The target is a DoxX family membrane protein from Corynebacterium, possibly just one domain of it.

Target sequence: MNFLTSAALRVIPGAFILNSGIGKIGMPADASKGIQDFAATGVPAVKEIPSDQFGTVLGWSETALGGALLAPFVPNAAAGAGLTAFSVGLLSLYFADDDNTEEDGIRPSEQGLSLAKDSFLLAIGLGLLVGGLFGGKKKNKKAKKAKKAKKNS

The binder is a 124-residue nanobody, which starts as: QVQLQESGGGLVQAGGSLRLSCTTSGFTFSTGRSSWFRQAPGEEREFVGAINYKGTSTDYADSVKGRFTISRDNAKNTFYLQMNSLKTEDTAVYYCAKGDYKYYSYSSSFYQYWGQGTQVTVSS

Here is the predicted structure of the unmutated complex.
Amino acid sequence: MNFLTSAALRVIPGAFILNSGIGKIGMPADASKGIQDFAATGVPAVKEIPSDQFGTVLGWSETALGGALLAPFVPNAAAGAGLTAFSVGLLSLYFADDDNTEEDGIRPSEQGLSLAKDSFLLAIGLGLLVGGLFGGKKKNKKAKKAKKAKKNS
Amino acid sequence: QVQLQESGGGLVQAGGSLRLSCTTSGFTFSTGRSSWFRQAPGEEREFVGAINYKGTSTDYADSVKGRFTISRDNAKNTFYLQMNSLKTEDTAVYYCAKGDYKYYSYSSSFYQYWGQGTQVTVSS
């Protein structure tokens, strides 16, 4: 995956997530509990974190992910894996409340539209992960070389 | 203009039942959770329970679980709190609230719209 393709996929989501993370660091205890209650609808394990600290823990996690996406020295596969994991978490919230979906349980309602758009982050994360894992392999050159050798012989 | 109005409060004997109603108006779309809170004199406002718009998900404070039931009638823009087996410690002003669609919480700070409250008094 070339540098321009990586930048096109990483810069905007990275900046968005970084800003979101910084905004959560040091949040008041009642707001932190509110976000924890919401997150727990999709990821019940978050209740193990003290409710007054959850917002800051989430904030640092998002800041680290956003920073990793913006840092060119972080491999595409690593950044993609992190973004994919984050996005799966967000989509679990989407599916946890059937007010977020129409009658088919998939198409977003008006309430669920914001969370449904997090599927774009999943697509970007998977693209970075797959591209980072397979993008440097010479399979196409090996296949082309074998085809040329057959033709020349 | 968004408004919530509670009704059905009053005086009831311990062990009795009471049904509160919250009529909503001015909402242009179905978003957020609808909740009941209560506040006894000298205490902080306490979460009682919540229901989602479709009525498929409810949650209750431990102190009322099994005794209180939340329901809704979306055709009437109304949601209800059925209070059974009432105790003197249930005496409070009861508020209905409607929250931001992004958050579900026991914290009152995440509810943008509030009613004026209705008094419930449980005598021994």
């Amino acid at each position: 995956m070339n540098f321009l393709t990586s930048a096109a996929l990483r810069v905007i989501p990275g900046a968005f997530i970084l800003n979101s993370g910084i905004g959560k660091i040091g949040m008041p205890a009642d707001a932190s509990k509110g976000i924890q209650d919401f997150a727990a609808t999709g990821v019940p394990a978050v209740k193990e974190i003290p409710s007054d600290q959850f917002g800051t823990v989430l904030g640092w996690s998002e800041t680290a992910l956003g920073g990793a996406l913006l840092a060119p020295f972080v491999p595409n596969a690593a950044a993609g894996a992190g973004l994919t994991a984050f996005s799966v978490g967000l989509l679990s919230l989407y599916f946890a409340d059937d007010d977020n979906t129409e009658e088919d349980g998939i198409r977003p309602s008006e309430q669920g539209l914001s969370l449904a758009k997090d599927s774009f982050l999943l697509a970007i994360g998977l693209g970075l992960l797959v591209g980072g894992l397979f993008g440097g392999k010479k399979k196409n050159k090996k296949a082309k070389k074998a085809k040329k050798a057959k033709k020349n012989s | 203009q968004v408004q919530l109005q509670e009704s059905g409060g009053g005086l009831v004997q311990a062990g009795g039942s009471l049904r509160l109603s919250c009529t909503t108006s001015g909402f242009t779309f179905s978003t957020g959770r609808s909740s009941w809170f209560r506040q006894a004199p000298g205490e902080e406002r306490e979460f009682v329970g919540a229901i989602n718009y479709k009525g498929t998900s409810t949650d209750y404070a431990d102190s009322v679980k099994g005794r209180f039931t939340i329901s809704r009638d979306n055709a009437k823009n109304t949601f209800y709190l059925q209070m059974n087996s009432l105790k003197t410690e249930d005496t409070a002003v009861y508020y209905c609230a409607k929250g931001d669609y992004k958050y579900y919480s026991y914290s009152s700070s995440f509810y943008q719209y509030w009613g004026q409250g209705t008094q419930v008094t449980v005598s021994s």

The site is mostly helical, spanning target residues D30 to T41, D97 to E102 and E110 to L115. Numbering runs sequentially along each chain, without an antibody scheme. All structures and outcomes here are computed rather than measured. The starting nanobody, whose position on the target is uncertain, is the first working design.

Round 1. If the working design acquires K102S in CDR3, which way is binding expected to move?

Result: Downward, most likely. A long, positive side chain becomes a small, neutral one, but neither version is placed reliably enough for contacts to explain the decline. The edit is dropped.

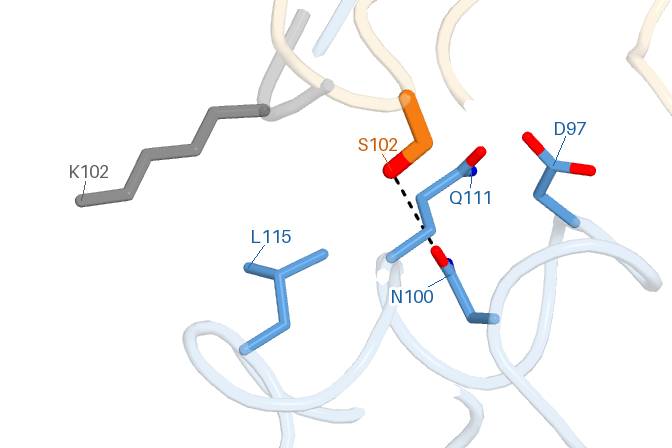
K102S, with the old binder laid onto the new pose, the old side chain gray, the new one orange and target D97, N100, Q111 and L115 blue. Only one of the repeated predictions is pictured each time, with dashes for its possible hydrogen bonds; the text goes by what most predictions agree on, which may be fewer bonds.

Round 2. If you try S105Y in CDR3, what outcome would you anticipate?

Result: A predicted decline. Tyrosine keeps a hydroxyl and adds a bulky ring. The binder's placement stays uncertain, so the cause is unclear, and serine is retained.

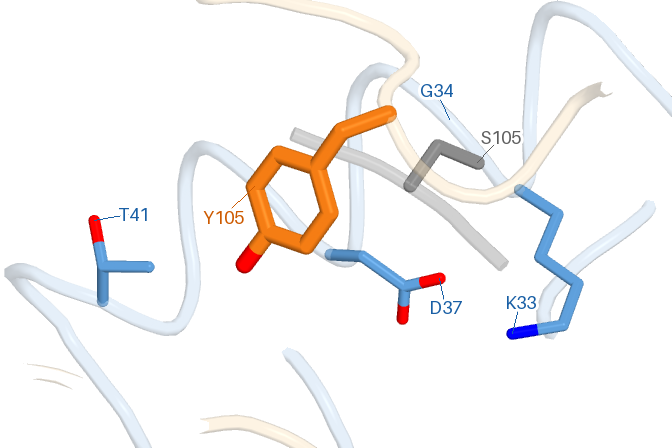
S105Y beside target K33, G34, D37 and T41.

Round 3. Does K102S/S107L in CDR3 strengthen binding?

Result: No, predicted binding gets weaker. There is no dependable pose to interpret, and since K102S also loses alone, the leucine cannot be singled out. The starting sequence remains the working design.

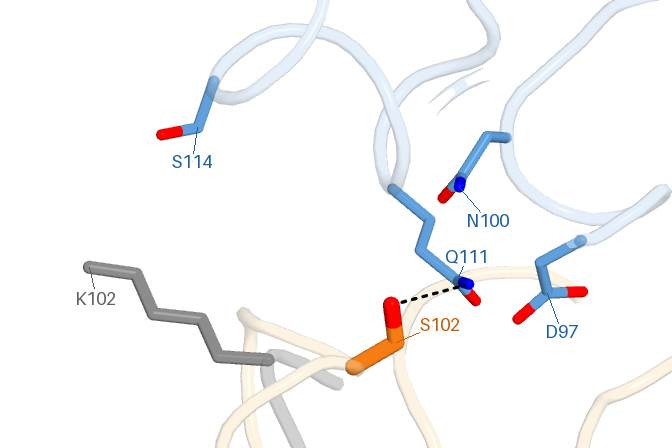
K102S with target D97, N100, Q111 and S114.

Round 4. Would you say T31K/Y106R raises binding?

Result: It does, in the prediction. The binder now has a credible pose, in which K31 in CDR1 forms a salt bridge with target E110 and the backbone of R106 in CDR3 hydrogen-bonds to target D37. Added positive charge plausibly suits this acidic surface, though neither edit is tested alone. Both are carried forward.

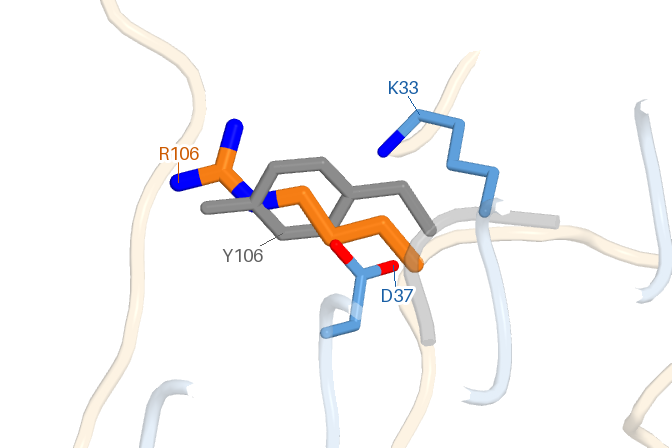
Y106R near target K33 and D37.

Round 5. Suppose the working design gains Y101F in CDR3: where does predicted binding go?

Result: Probably nowhere; it stays flat. Tyrosine only grazes target Q111, whereas phenylalanine, lacking the hydroxyl, rests against it. Binder R106 also settles against target D37. These closer contacts bring no clear benefit, and the edit is not kept.

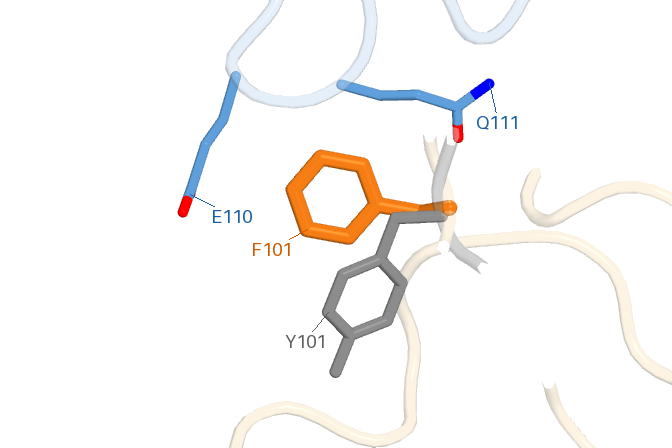
Y101F with target E110 and Q111.

Round 6. What would you expect from K54A/T56V/F110N?

Result: A large predicted decline, with no reliable pose left. In the working design's CDR2, K54 hydrogen-bonds to the backbone of target D98 and T101, and T56 bonds to target D98. In CDR3, F110 lies against target A31 and G34. The edits remove two hydrogen-bonding groups and an aromatic ring, any of which could matter. All are discarded.

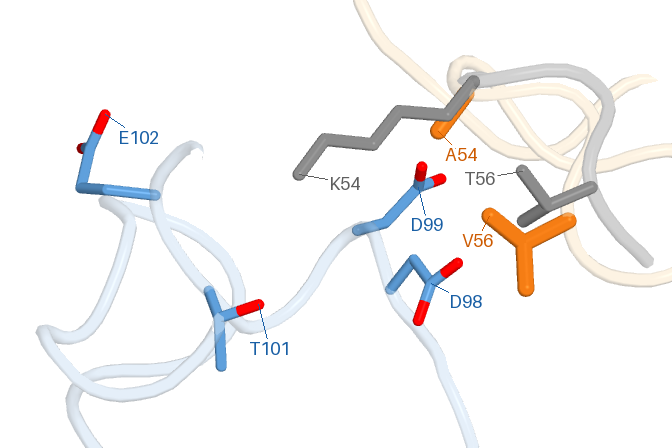
K54A/T56V laid onto the earlier design's pose, with target D98, D99, T101 and E102.

Round 7. Does R33K/Y104F/F110S tighten binding?

Result: No, modelled binding gets far weaker and the pose becomes uncertain. Beforehand, R33 in CDR1 forms a salt bridge with target D97, while Y104 in CDR3 brushes the target helix from G34 to T41. Lysine keeps arginine's charge but not its broad hydrogen-bonding tip. Losing binder F110 is common to this round and the previous one, which is suggestive but does not isolate it. None of the edits stays.

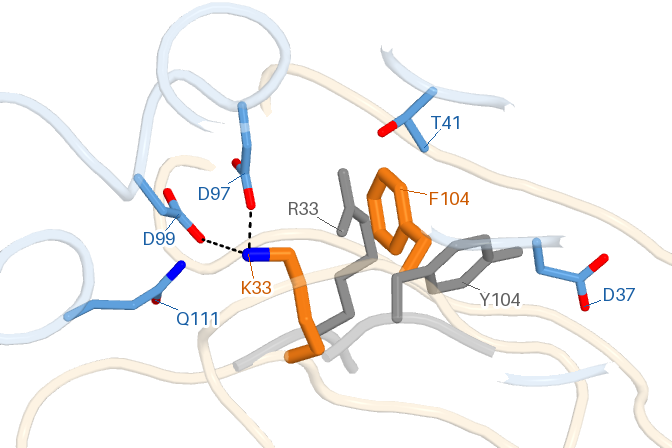
R33K/Y104F with target D37, T41, D97, D99 and Q111.

Round 8. Is binding raised by Y53R in CDR2?

Result: It isn't; the prediction is lower. Both residues hydrogen-bond through their backbone to target D99. Arginine also leans on D99 and bonds to its backbone, so the contacts do not explain the loss. Positive charge near an acid is no guarantee of improvement, and tyrosine stays.

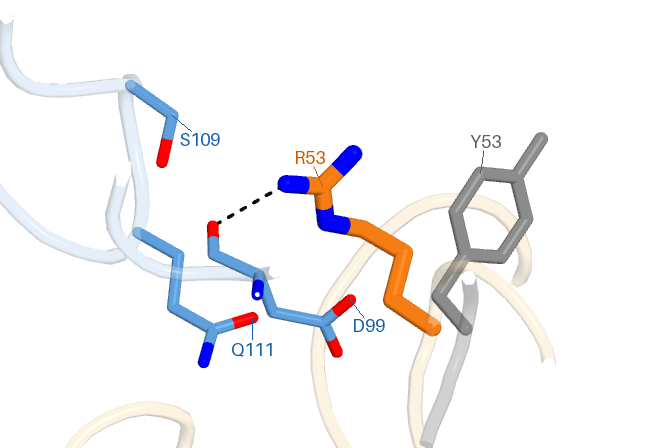
Y53R beside target D99, S109 and Q111.

Round 9. With S105L in CDR3, which way would computed binding move?

Result: Sharply downward, most likely. Binder S105 sits against target G34 and hydrogen-bonds to target D37, while the leucine variant cannot be placed with confidence. Leucine lacks the hydroxyl and may be too bulky so near the helix. Serine is kept.

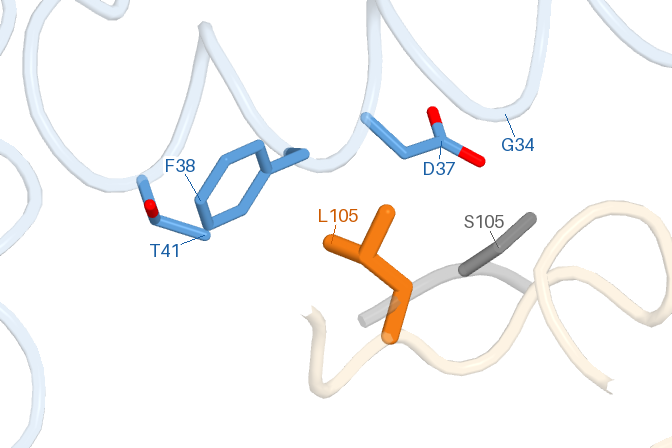
S105L with target G34, D37, F38 and T41.

Round 10. What outcome would you anticipate for S107T in CDR3?

Result: A predicted improvement. Serine's hydrogen bond to target D30 gives way to light contact with target D30, K33, G34 and D37. Binder R106 now packs against target D37, while binder F110 loses its packing with target A31. The extra methyl may shift the loop favorably, but the contacts give no clear explanation. T107 joins the working design.

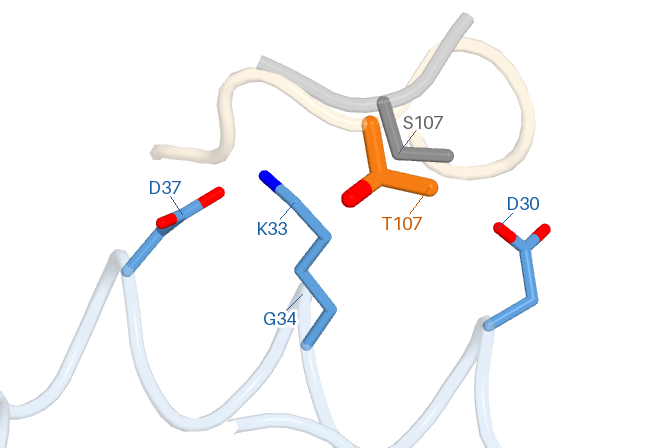
S107T among target D30, K33, G34 and D37.

Round 11. Does Y103D/T107K in CDR3 strengthen binding?

Result: No, predicted binding is much weaker, and the binder has no settled placement. Its Y103 normally rests on target F38, a hydrophobic partner that aspartate would probably suit poorly. Lysine at binder position 107 also puts a long, positive side chain near target K33. Either edit could be responsible, and both are dropped.

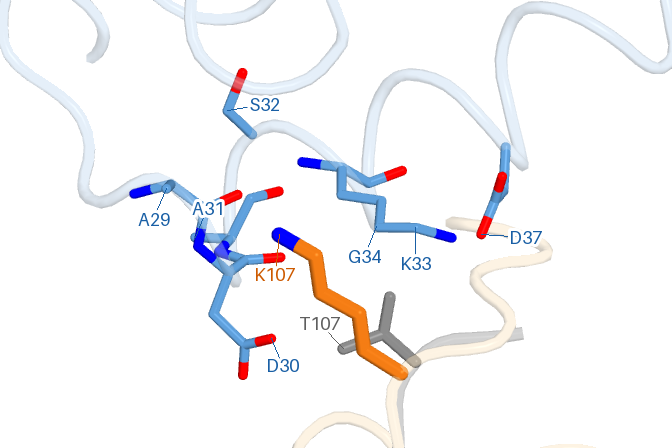
T107K laid onto the earlier design's pose, with target A29 through G34 and D37.

Round 12. Would you say S109F in CDR3 raises binding?

Result: It doesn't; it lowers predicted binding. Serine's hydrogen bond to target D30 is exchanged for ring contact with target D30 and A31. Binder T107 and F110 also gain packing against target K33 and A31, respectively. The aspartate seems to prefer a polar partner here despite the added contact, so serine stays.

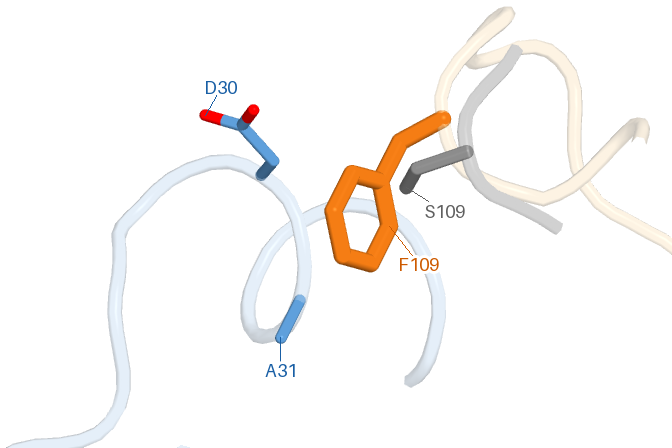
S109F next to target D30 and A31.

Round 13. If the working design takes on G32Y/K102F, where is binding expected to go?

Result: Far downward, most likely. Before the edits, G32 in CDR1 skims target D99 and Q111, and K102 in CDR3 skims target F38 and S114; afterward, no pose is trustworthy. The rings may crowd the interface, or CDR1 may need glycine's flexibility. The effects cannot be separated, and neither edit is kept.

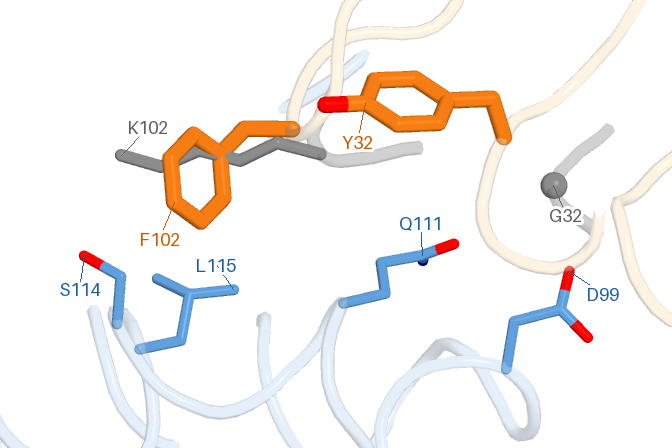
G32Y/K102F with target D99, Q111, S114 and L115.

Round 14. If you try K54R/Y103W/T107L, what would you anticipate?

Result: A decline in modelled binding. Binder R54 preserves lysine's hydrogen bonds but stops packing against target D99. W103 extends the ring contact from target F38 to G34 and I35, and L107 presses on target D30 and K33, while binder S105 loses its packing with target G34. The larger side chains may disturb a close fit, though no single edit can be blamed. All are set aside.

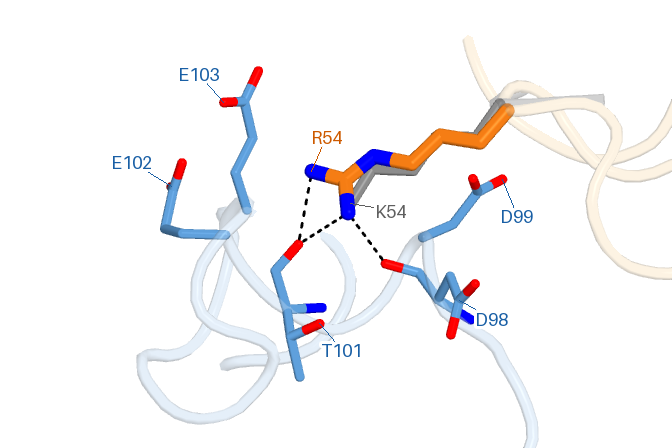
K54R with target D98, D99, T101, E102 and E103.

Round 15. Does K102P in CDR3 strengthen binding?

Result: Yes, predicted binding strengthens. Where lysine only brushes target F38 and S114, proline nestles against target Q111 and L115, and binder Y101 gains a hydrogen bond to target E110. The compact, nonpolar ring may both fit this patch and stiffen the loop. Simply removing lysine seems insufficient, since serine loses here, albeit in the starting design. P102 is carried forward.

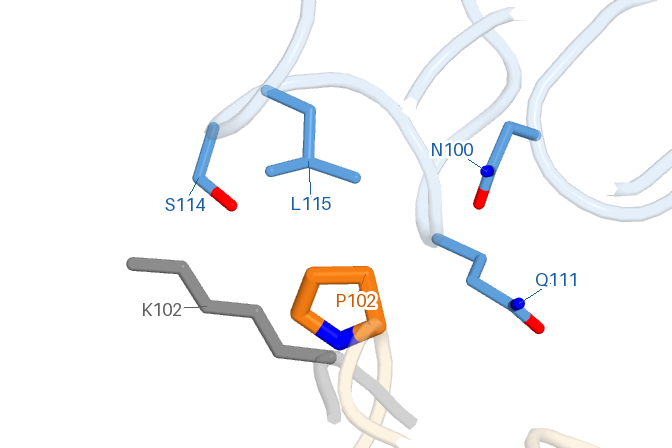
K102P beside target N100, Q111, S114 and L115.

Round 16. Is binding raised by T56S/S57T/Y101T?

Result: It is, by prediction. In CDR2, S56 keeps the hydrogen bond to target D98, and position 57 makes no lasting contact either way. In CDR3, T101 gives up tyrosine's contacts with target E110 and Q111, but binder K31 gains packing against Q111 and binder N52 gains a bond to target D98. Smaller side chains may let their neighbors settle closer. The credit belongs to the set, which is kept whole.

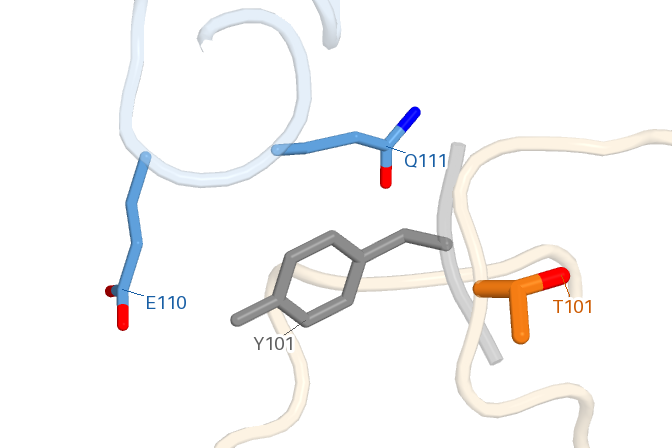
Y101T with target E110 and Q111.

Round 17. Suppose the working design acquires S105P in CDR3: which way does predicted binding move?

Result: Steeply downward, most likely, and the pose becomes unreliable. Binder S105 by now hydrogen-bonds to both target D37 and the backbone of target G34, while lying against that glycine. Proline has neither a hydroxyl nor a backbone NH, and may bend the loop unfavorably. Serine remains.

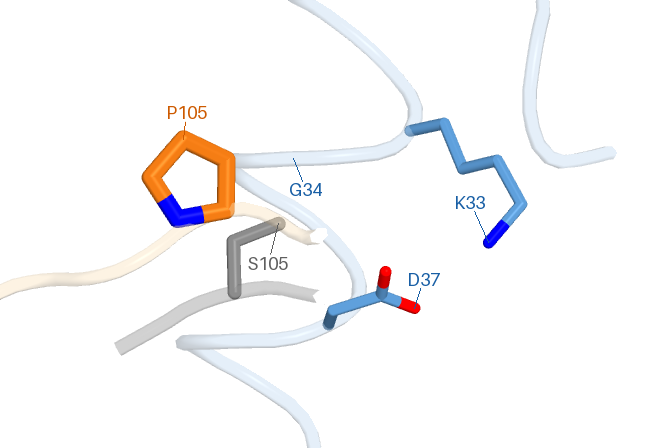
S105P near target K33, G34 and D37.

Round 18. What outcome would you expect from K54N in CDR2?

Result: A large predicted decline, leaving the binder's placement in doubt. Lysine lies along target D98 and D99 and bonds to the backbone of target D98 and T101. Asparagine is polar but shorter and uncharged, so reach and charge probably matter. That fits the pose surviving in the arginine variant but not the alanine one, though both carry other edits. Lysine is retained.

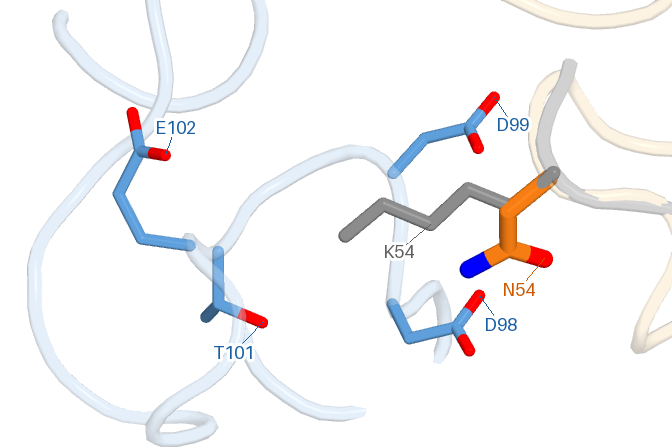
K54N laid onto the earlier design's pose, with target D98, D99, T101 and E102.

The best design overall comes from round 16 and carries T31K/T56S/S57T/Y101T/K102P/Y106R/S107T. It is predicted to bind far better than the start, with a confidently modelled interface.

Final sequence: QVQLQESGGGLVQAGGSLRLSCTTSGFTFSKGRSSWFRQAPGEEREFVGAINYKGSTTDYADSVKGRFTISRDNAKNTFYLQMNSLKTEDTAVYYCAKGDTPYYSRTSSFYQYWGQGTQVTVSS

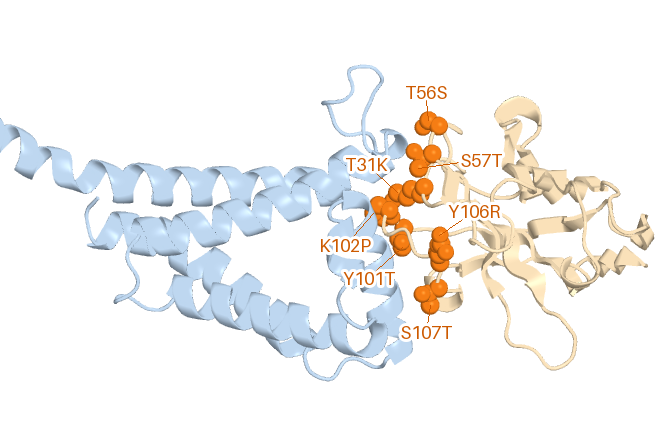
The whole final complex, with the target pale blue, the binder pale orange and side chains that differ from the start as orange spheres.

What does this target want from a binder? At the target's acidic D97 to D99 stretch, the predictions favor well-placed positive and polar groups: a long, basic side chain at binder position 54, R33 for the salt bridge, and N52 and S56 for hydrogen bonds. Along the target helix bearing G34, D37 and F38, they favor a small hydroxyl side chain at binder position 105, supported by R106 and T107, with serine at 109. Binder Y103 and F110 supply aromatic packing, though neither is tested alone. Around target E110, Q111 and L115, they favor the binder's K31 and compact P102, with G32 bonding through its backbone.

The predictions disfavor shortening binder K54, putting bulk or proline at 105, and placing arginine at 53 or phenylalanine at 109. Combinations that strip the ring from 103 or 110, or add rings at 32 and 102, also fare badly. Extra contact or charge does not reliably improve predicted binding; the fit at each position appears to count for more.